# Editing a minibinder against a YceI family protein

The target is a YceI family protein from Sphingobacteriaceae, possibly a single domain of it. Its binding site spans strands and loops, combining lysines and arginines with a serine-rich stretch and a hydrophobic patch.

Target sequence: MKTLNIKSLSLLFFFLTILIHRVDAQDKIKVIGNKPRFGSSNSSFSATKGHQVGIKMNAGRKSVQLLKLNFGVDNRNTDSLKFKVNIFEFKGEQPGENLATNAIIAAMPPGKNRLDVDLSKFNIITKGEILVAIEFLGAQEISSPSFNIGLFNGGTYRYEGAEWKKMPIAGIDFNVLVKKIK

The starting binder has 72 residues, with two helices, a long connecting loop and a tail facing the target.

Starting sequence: QPKYNFRILLQAMLKQWDEDSYDSYYSSDDDDDDYGGYNRRPKITREEAIRILRAQHEKFQQGEEDSLEITQ

Here is the predicted structure of the unmutated complex.
Amino acid sequence: MKTLNIKSLSLLFFFLTILIHRVDAQDKIKVIGNKPRFGSSNSSFSATKGHQVGIKMNAGRKSVQLLKLNFGVDNRNTDSLKFKVNIFEFKGEQPGENLATNAIIAAMPPGKNRLDVDLSKFNIITKGEILVAIEFLGAQEISSPSFNIGLFNGGTYRYEGAEWKKMPIAGIDFNVLVKKIK
Amino acid sequence: QPKYNFRILLQAMLKQWDEDSYDSYYSSDDDDDDYGGYNRRPKITREEAIRILRAQHEKFQQGEEDSLEITQ
């Protein structure tokens, strides 16, 4: 009698613990950054080796895991453009530490495409304001790619070897799929 | 030379402003948004936006920015 009651209580507690964990661990997906655009407005940015373009995003007050970067671009070159994704802490309109501790390498093929870059295997967990940028790895003297942009959506930050400058009226449609972390 | 004039830029802004207002109305009213979301449109009036666009356009006319392309 007592032994059966103790075992029944233990099973109930175990079930409640499992249910609480499932509720607490149930991940919810969101998108941060700029809304995707259809390419009626575009902006070209330098793709010289080491040049970067990025946008500010707010990952919110609680931690998220970055899963996937998406954006629209027209690579007007005949070859693919290689780039590295950088995820910077962002404070005072300046990037800080690069949260992408391992190189996230991707390429944009020639022509007009929406690109997806997998971020999930790099285990980037962050909150607050970040700058999501790409850094070109290509050669000198190449045609600048033309990015899909929105007007008055936070602008685009660019680095061309000396300092970060903001183009305030046009923001690249960088958007990042995130997973909520408790 | 700039790849647009101010009137084309203004028309593009107003068109996008209307599109973003629709999306904001249906997609960004969640009070439990501790995990961010799409960047929000600035809380400024249309008149302030026009003033900022005009200032930016003048910088383009001075050759500071030459990368923006507006397709009609």

All structures and outcomes here are model predictions, not laboratory measurements. Each mutant is built from and compared with the reference, the best design so far. Edits always refer to the binder.

## 1. Positions 39, 42 and 65

Problem: Binder loop residue Asn39 hydrogen-bonds to target Gly33, Asn34 and Lys56, Pro42 grazes target Phe152, and the tail's Glu65 pairs with target Arg158. Should the combination of p.Asn39Gly, p.Pro42Ala and p.Glu65Ala be avoided?

Solution: Yes, predicted binding drops sharply, and the reference stays. The mutant cannot be placed reliably on the target. Losing the asparagine's hydrogen bonds may contribute, but the edits are not separated.

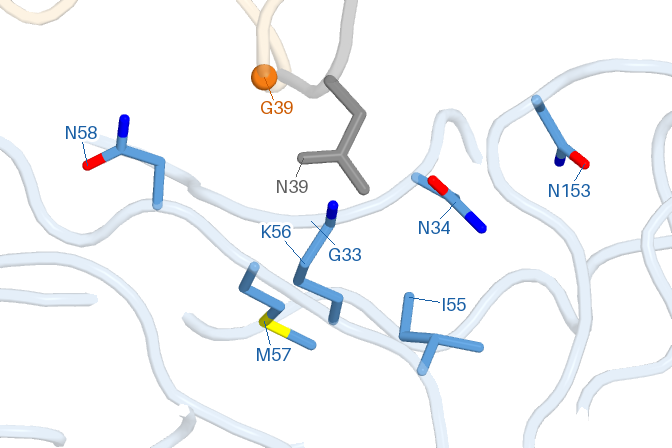
The p.Asn39Gly site near target Gly33, Asn34 and Lys56, with the old residue gray, the new orange and the target blue. Only one of the repeated predictions is pictured each time, with dashes for its possible hydrogen bonds; a bond that most other predictions lack is treated as absent in the text.

## 2. Position 38

Problem: The binder loop's Tyr38 rests against target Val31, Asn34, Lys35 and Pro36. If we swap in p.Tyr38Phe, does the binder hold on differently?

Solution: Not really; the modelled hold is similar, and the edit is dropped. Phenylalanine keeps the same neighbours, suggesting the hydroxyl is dispensable.

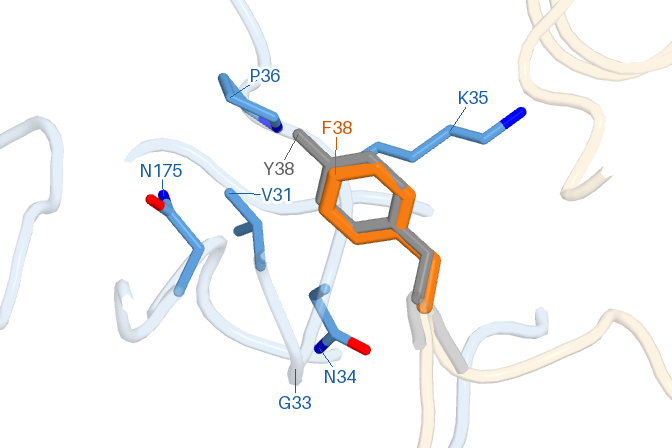
The p.Tyr38Phe edit beside target Val31, Asn34, Lys35 and Pro36.

## 3. Positions 12, 23 and 67

Problem: In the binder's first helix, Ala12 skims target Ser41 and Leu151, and Asp23 pairs with target Lys35. Its tail residue Ser67 hydrogen-bonds to target Ser43 and Ser44. With p.Ala12Gly, p.Asp23Glu and p.Ser67Glu, would binding get stronger?

Solution: No, predicted binding stays about the same, so the reference stands. Binder Glu23 keeps its salt bridge, while Glu67 gives up the serine's bonds and replaces Glu65 as partner to target Arg158. Gains and losses may cancel.

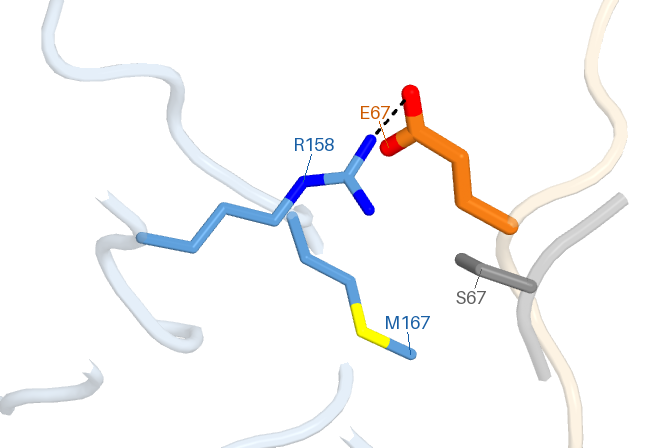
The p.Ser67Glu edit near target Arg158 and Met167, with the old binder overlaid on the new pose.

## 4. Position 33

Problem: The binder loop's Asp33 only brushes target Lys30. Is the p.Asp33Tyr mutant a stronger binder than the reference?

Solution: No, it is predicted to be equivalent and is set aside. The tyrosine finds no lasting partner, so its ring probably adds little.

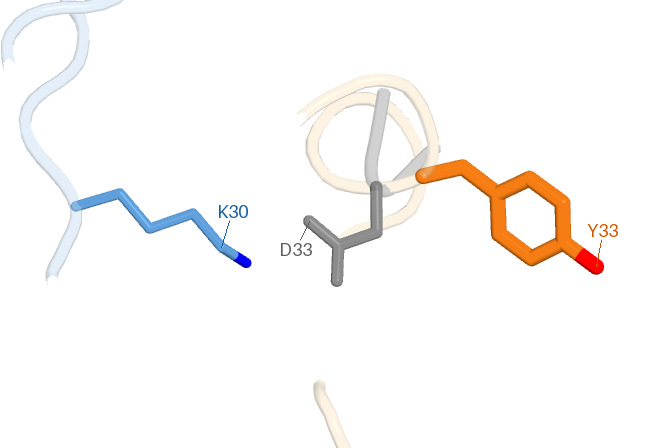
The p.Asp33Tyr edit with target Lys30.

## 5. Position 24

Problem: Ser24, in the binder's first helix, lies just within reach of target Lys35. Does p.Ser24Met improve binding?

Solution: No, computed binding is neither better nor worse, and serine stays. Methionine makes no steady target contact, consistent with a peripheral position.

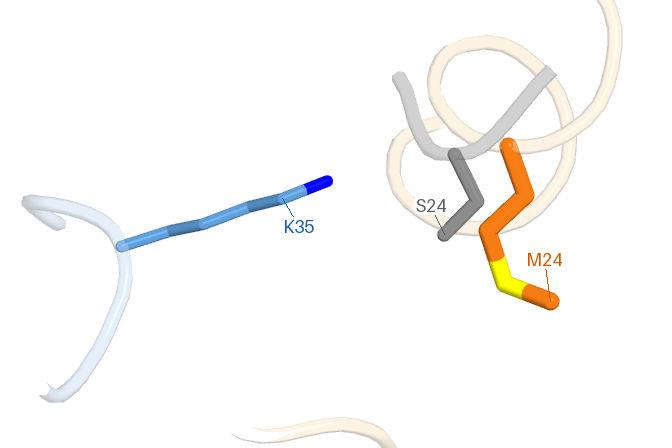
The p.Ser24Met edit with target Lys35.

## 6. Position 39

Problem: The binder loop's Asn39 hydrogen-bonds to target Asn34 and the backbones of target Gly33 and Lys56. Should p.Asn39Asp be avoided?

Solution: Yes, predicted binding falls steeply, so asparagine stays. No reliable bound arrangement emerges. Aspartate is similar in size but, like the glycine in mutant 1, lacks a side-chain hydrogen-bond donor, which may be what anchors this loop.

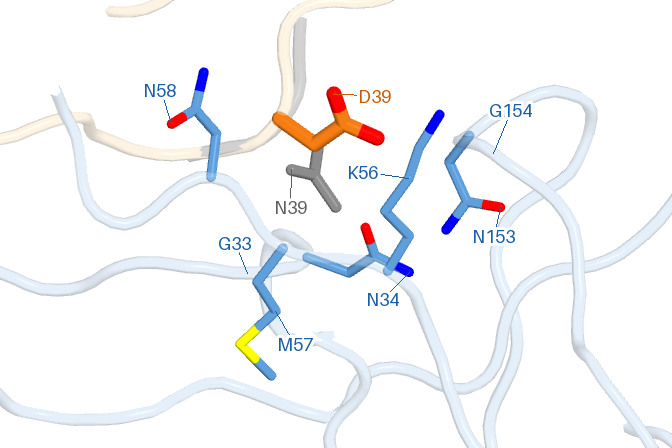
The p.Asn39Asp edit near target Gly33, Asn34 and Lys56.

## 7. Positions 13 and 34

Problem: Met13 in the binder's first helix leans on target Phe152, while its loop residue Asp34 forms backbone bonds and salt bridges with target Arg61 and Lys62. If we swap in p.Met13Phe and p.Asp34Glu, does the hold change?

Solution: Yes, the modelled hold is better, and this mutant becomes the reference. Binder Phe13 covers both target Leu151 and Phe152. Glu34 keeps the backbone bonds but salt-bridges only target Lys62, while binder Asp29 and Asp31 gain lysine partners. Either broader hydrophobic packing or better charge pairing could be responsible.

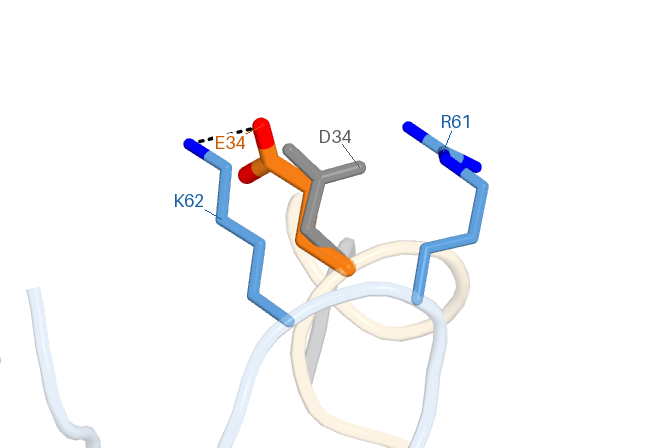
The p.Asp34Glu edit with target Arg61 and Lys62.

## 8. Position 52

Problem: Ile52, in the binder's second helix, touches target Phe152. If the binder carried p.Ile52Trp, would binding strengthen?

Solution: No, it is expected to stay about level, and isoleucine remains. Tryptophan also reaches target Pro168, but binder Ala49 loses contact with target Phe152, perhaps offsetting the gain.

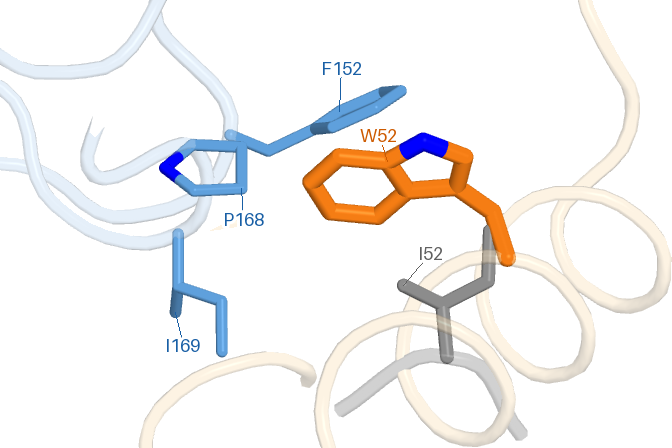
The p.Ile52Trp edit beside target Phe152, Pro168 and Ile169.

## 9. Position 49

Problem: Ala49, in the binder's second helix, sits against target Phe152. Is the p.Ala49Arg mutant a stronger binder than the reference?

Solution: No, it is predicted to be far weaker and is discarded. Arginine still meets target Phe152, but binder Phe13 leaves target Leu151 and binder Asp31 loses its salt bridges. A long, charged side chain probably fits poorly beside this hydrophobic patch.

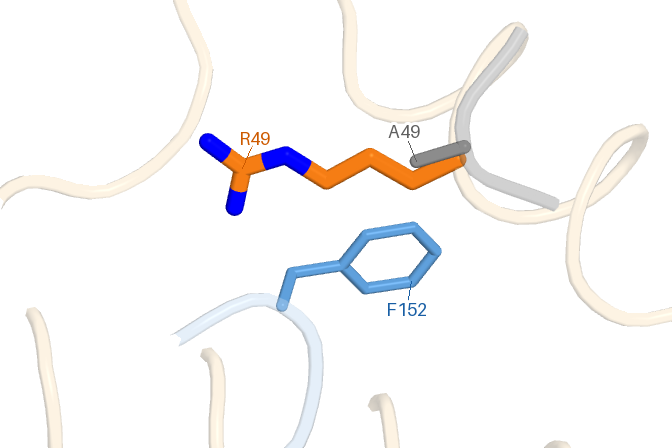
The p.Ala49Arg edit with target Phe152.

## 10. Position 66

Problem: The binder tail's Asp66 forms a salt bridge with target Arg158. Does p.Asp66Phe represent an improvement?

Solution: Yes, predicted binding improves, making this the reference. The ring nestles among target Phe45, Arg158, Lys166 and Met167. Burying nonpolar surface, including the basic residues' carbon chains, seems worth more than the salt bridge.

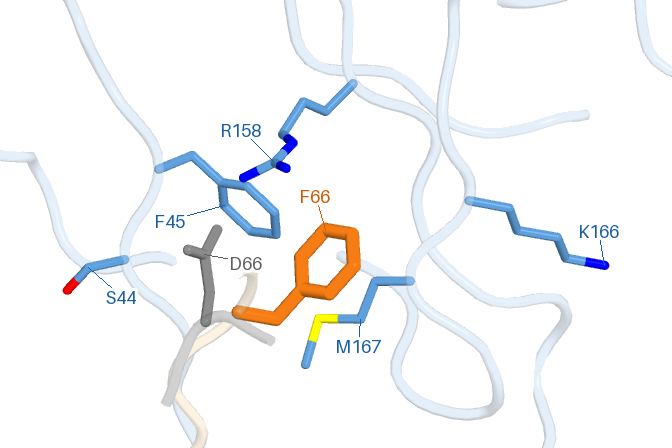
The p.Asp66Phe edit among target Phe45, Arg158, Lys166 and Met167.

## 11. Position 20

Problem: Asp20, in the binder's first helix, pairs with target Arg37. Should p.Asp20Ala be avoided?

Solution: Yes, computed binding drops heavily, and aspartate stays. Alanine has no stable target contact. Binder Glu19 picks up target Arg37 without rescuing the mutant, suggesting that the charge's placement matters.

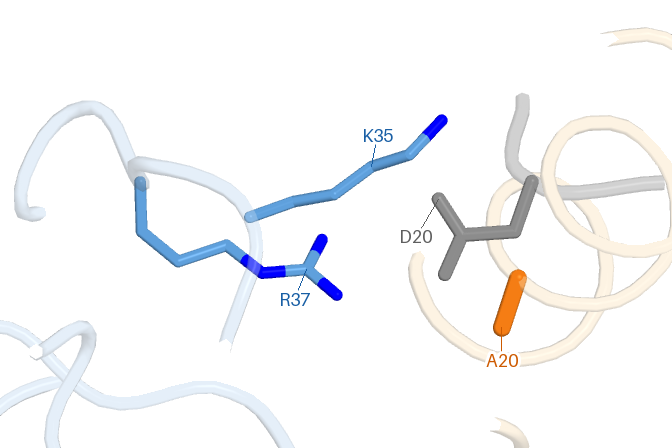
The p.Asp20Ala edit with target Lys35 and Arg37.

## 12. Positions 35 and 53

Problem: The binder loop's Tyr35 lies against target Lys30, Lys62, Val64 and Lys180, and its second-helix Leu53 meets target Phe152. If we swap in p.Tyr35Leu and p.Leu53Ile, does the binder hold on differently?

Solution: Yes, it is predicted to lose some hold, so neither edit is kept. Binder Ile53 still meets target Phe152, but Leu35 trades target Lys62 and Val64 for Lys28. A flat ring may suit these lysines better, though isoleucine's lower helix preference could also matter.

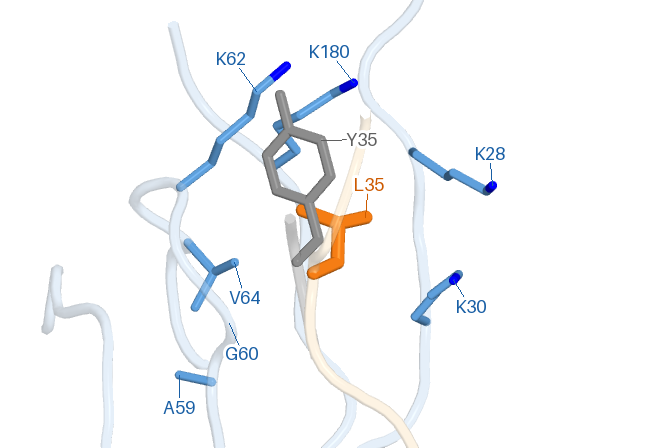
The p.Tyr35Leu edit among target Lys28, Lys30, Lys62, Val64 and Lys180.

## 13. Position 32

Problem: The binder loop's Asp32 salt-bridges target Lys30. With p.Asp32Asn, would binding get stronger?

Solution: No, modelled binding is about the same, and the reference stands. Asparagine hydrogen-bonds to that lysine, apparently an adequate substitute.

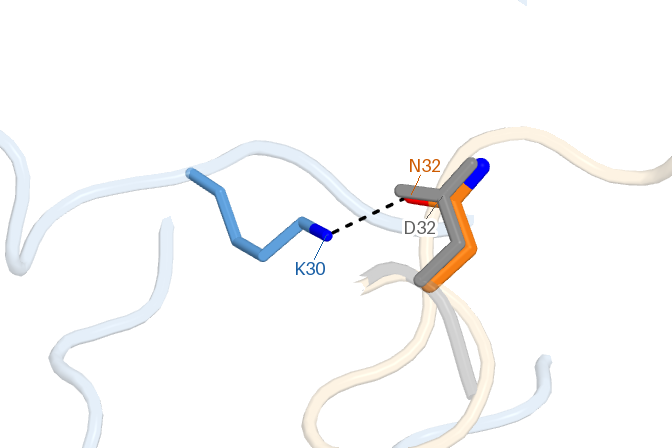
The p.Asp32Asn edit with target Lys30.

## 14. Positions 13, 49 and 68

Problem: On the binder's helices, Phe13 contacts target Leu151 and joins Ala49 against target Phe152. Its tail residue Leu68 touches target Ile149. Does a mutant with p.Phe13Ala, p.Ala49Arg and p.Leu68Ile bind more strongly than the reference?

Solution: No, it is predicted to be weaker and is dropped. Binder Ala13 keeps its neighbours, Arg49 has no steady partner, and Ile68 shifts to target Leu151, Met167 and Ile169. Mutant 9 makes arginine a suspect, but the other edits' effects are unresolved.

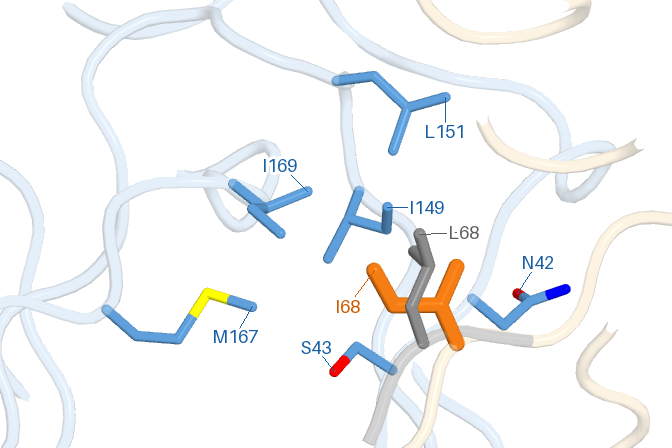
The p.Leu68Ile edit near target Ile149, Leu151, Met167 and Ile169.

## 15. Positions 31 and 56

Problem: The binder loop's Asp31 pairs with target Lys30 and Lys180, and its second-helix Gln56 rests on target Pro168 and Ile169. Do p.Asp31Arg and p.Gln56Glu improve binding?

Solution: No, the prediction is a regression, and the reference stays. Binder Arg31 has no lasting target contact, and Glu56 retains only target Ile169. Repulsion from the lysines, a charge beside nonpolar residues, or both may explain it.

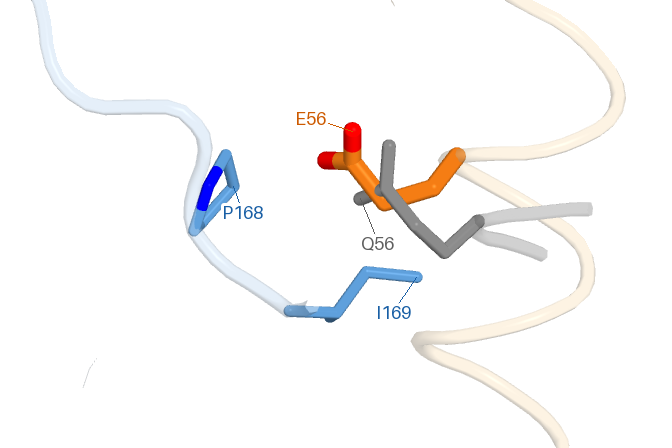
The p.Gln56Glu edit with target Pro168 and Ile169.

## 16. Positions 12, 33 and 60

Problem: The binder's first-helix Ala12 grazes target Ser41, its loop residue Asp33 shares a backbone bond with target Arg61, and its second-helix Phe60 touches target Met167. Should the combination of p.Ala12Val, p.Asp33Glu and p.Phe60Trp be avoided?

Solution: No, it boosts predicted binding and becomes the reference. Binder Val12 meets target Ser40, Glu33 keeps the backbone bond, and Trp60 spans target Met167 and Ala170. Larger side chains may fill the interface better, though no single edit can be credited.

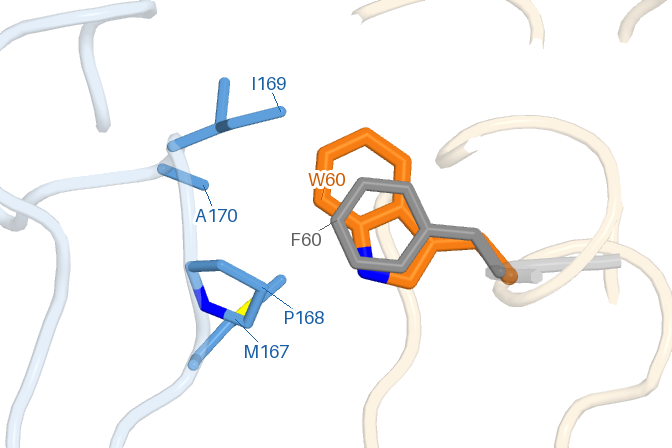
The p.Phe60Trp edit beside target Met167, Pro168, Ile169 and Ala170.

## What this target wants

The best design is mutant 16, predicted to bind far better than the start, with a confidently modelled interface. It carries p.Ala12Val, p.Met13Phe, p.Asp33Glu, p.Asp34Glu, p.Phe60Trp and p.Asp66Phe.

Final sequence: QPKYNFRILLQVFLKQWDEDSYDSYYSSDDDDEEYGGYNRRPKITREEAIRILRAQHEKWQQGEEFSLEITQ

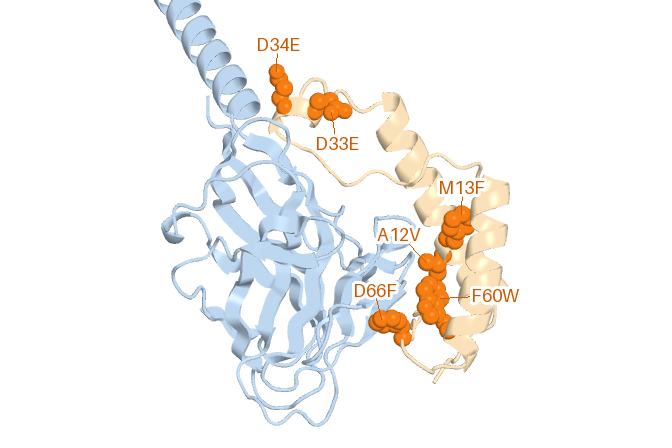
The final complex, with the target pale blue, the binder pale orange and side chains changed from the start as orange spheres.

The predictions favor hydrophobic cover for target Leu151, Phe152 and Met167. Binder Phe66 has the clearest support, while Phe13, Trp60 and Val12 appear only in improved combinations. Around target Phe152, the favored binder keeps a small Ala49 alongside nonpolar Ile52 and Leu53.

They also favor well-placed polar groups on the binder: an amide at 39 and an acid at 20 facing target Arg37. Less directly, they support an acid at 31 and an aromatic ring at 35 among the target's lysines.

The clearest things to avoid, by these predictions, are aspartate at 39, alanine at 20 and arginine at 49. Extra bulk at 24, 33 or 52 brings no predicted gain when tried alone.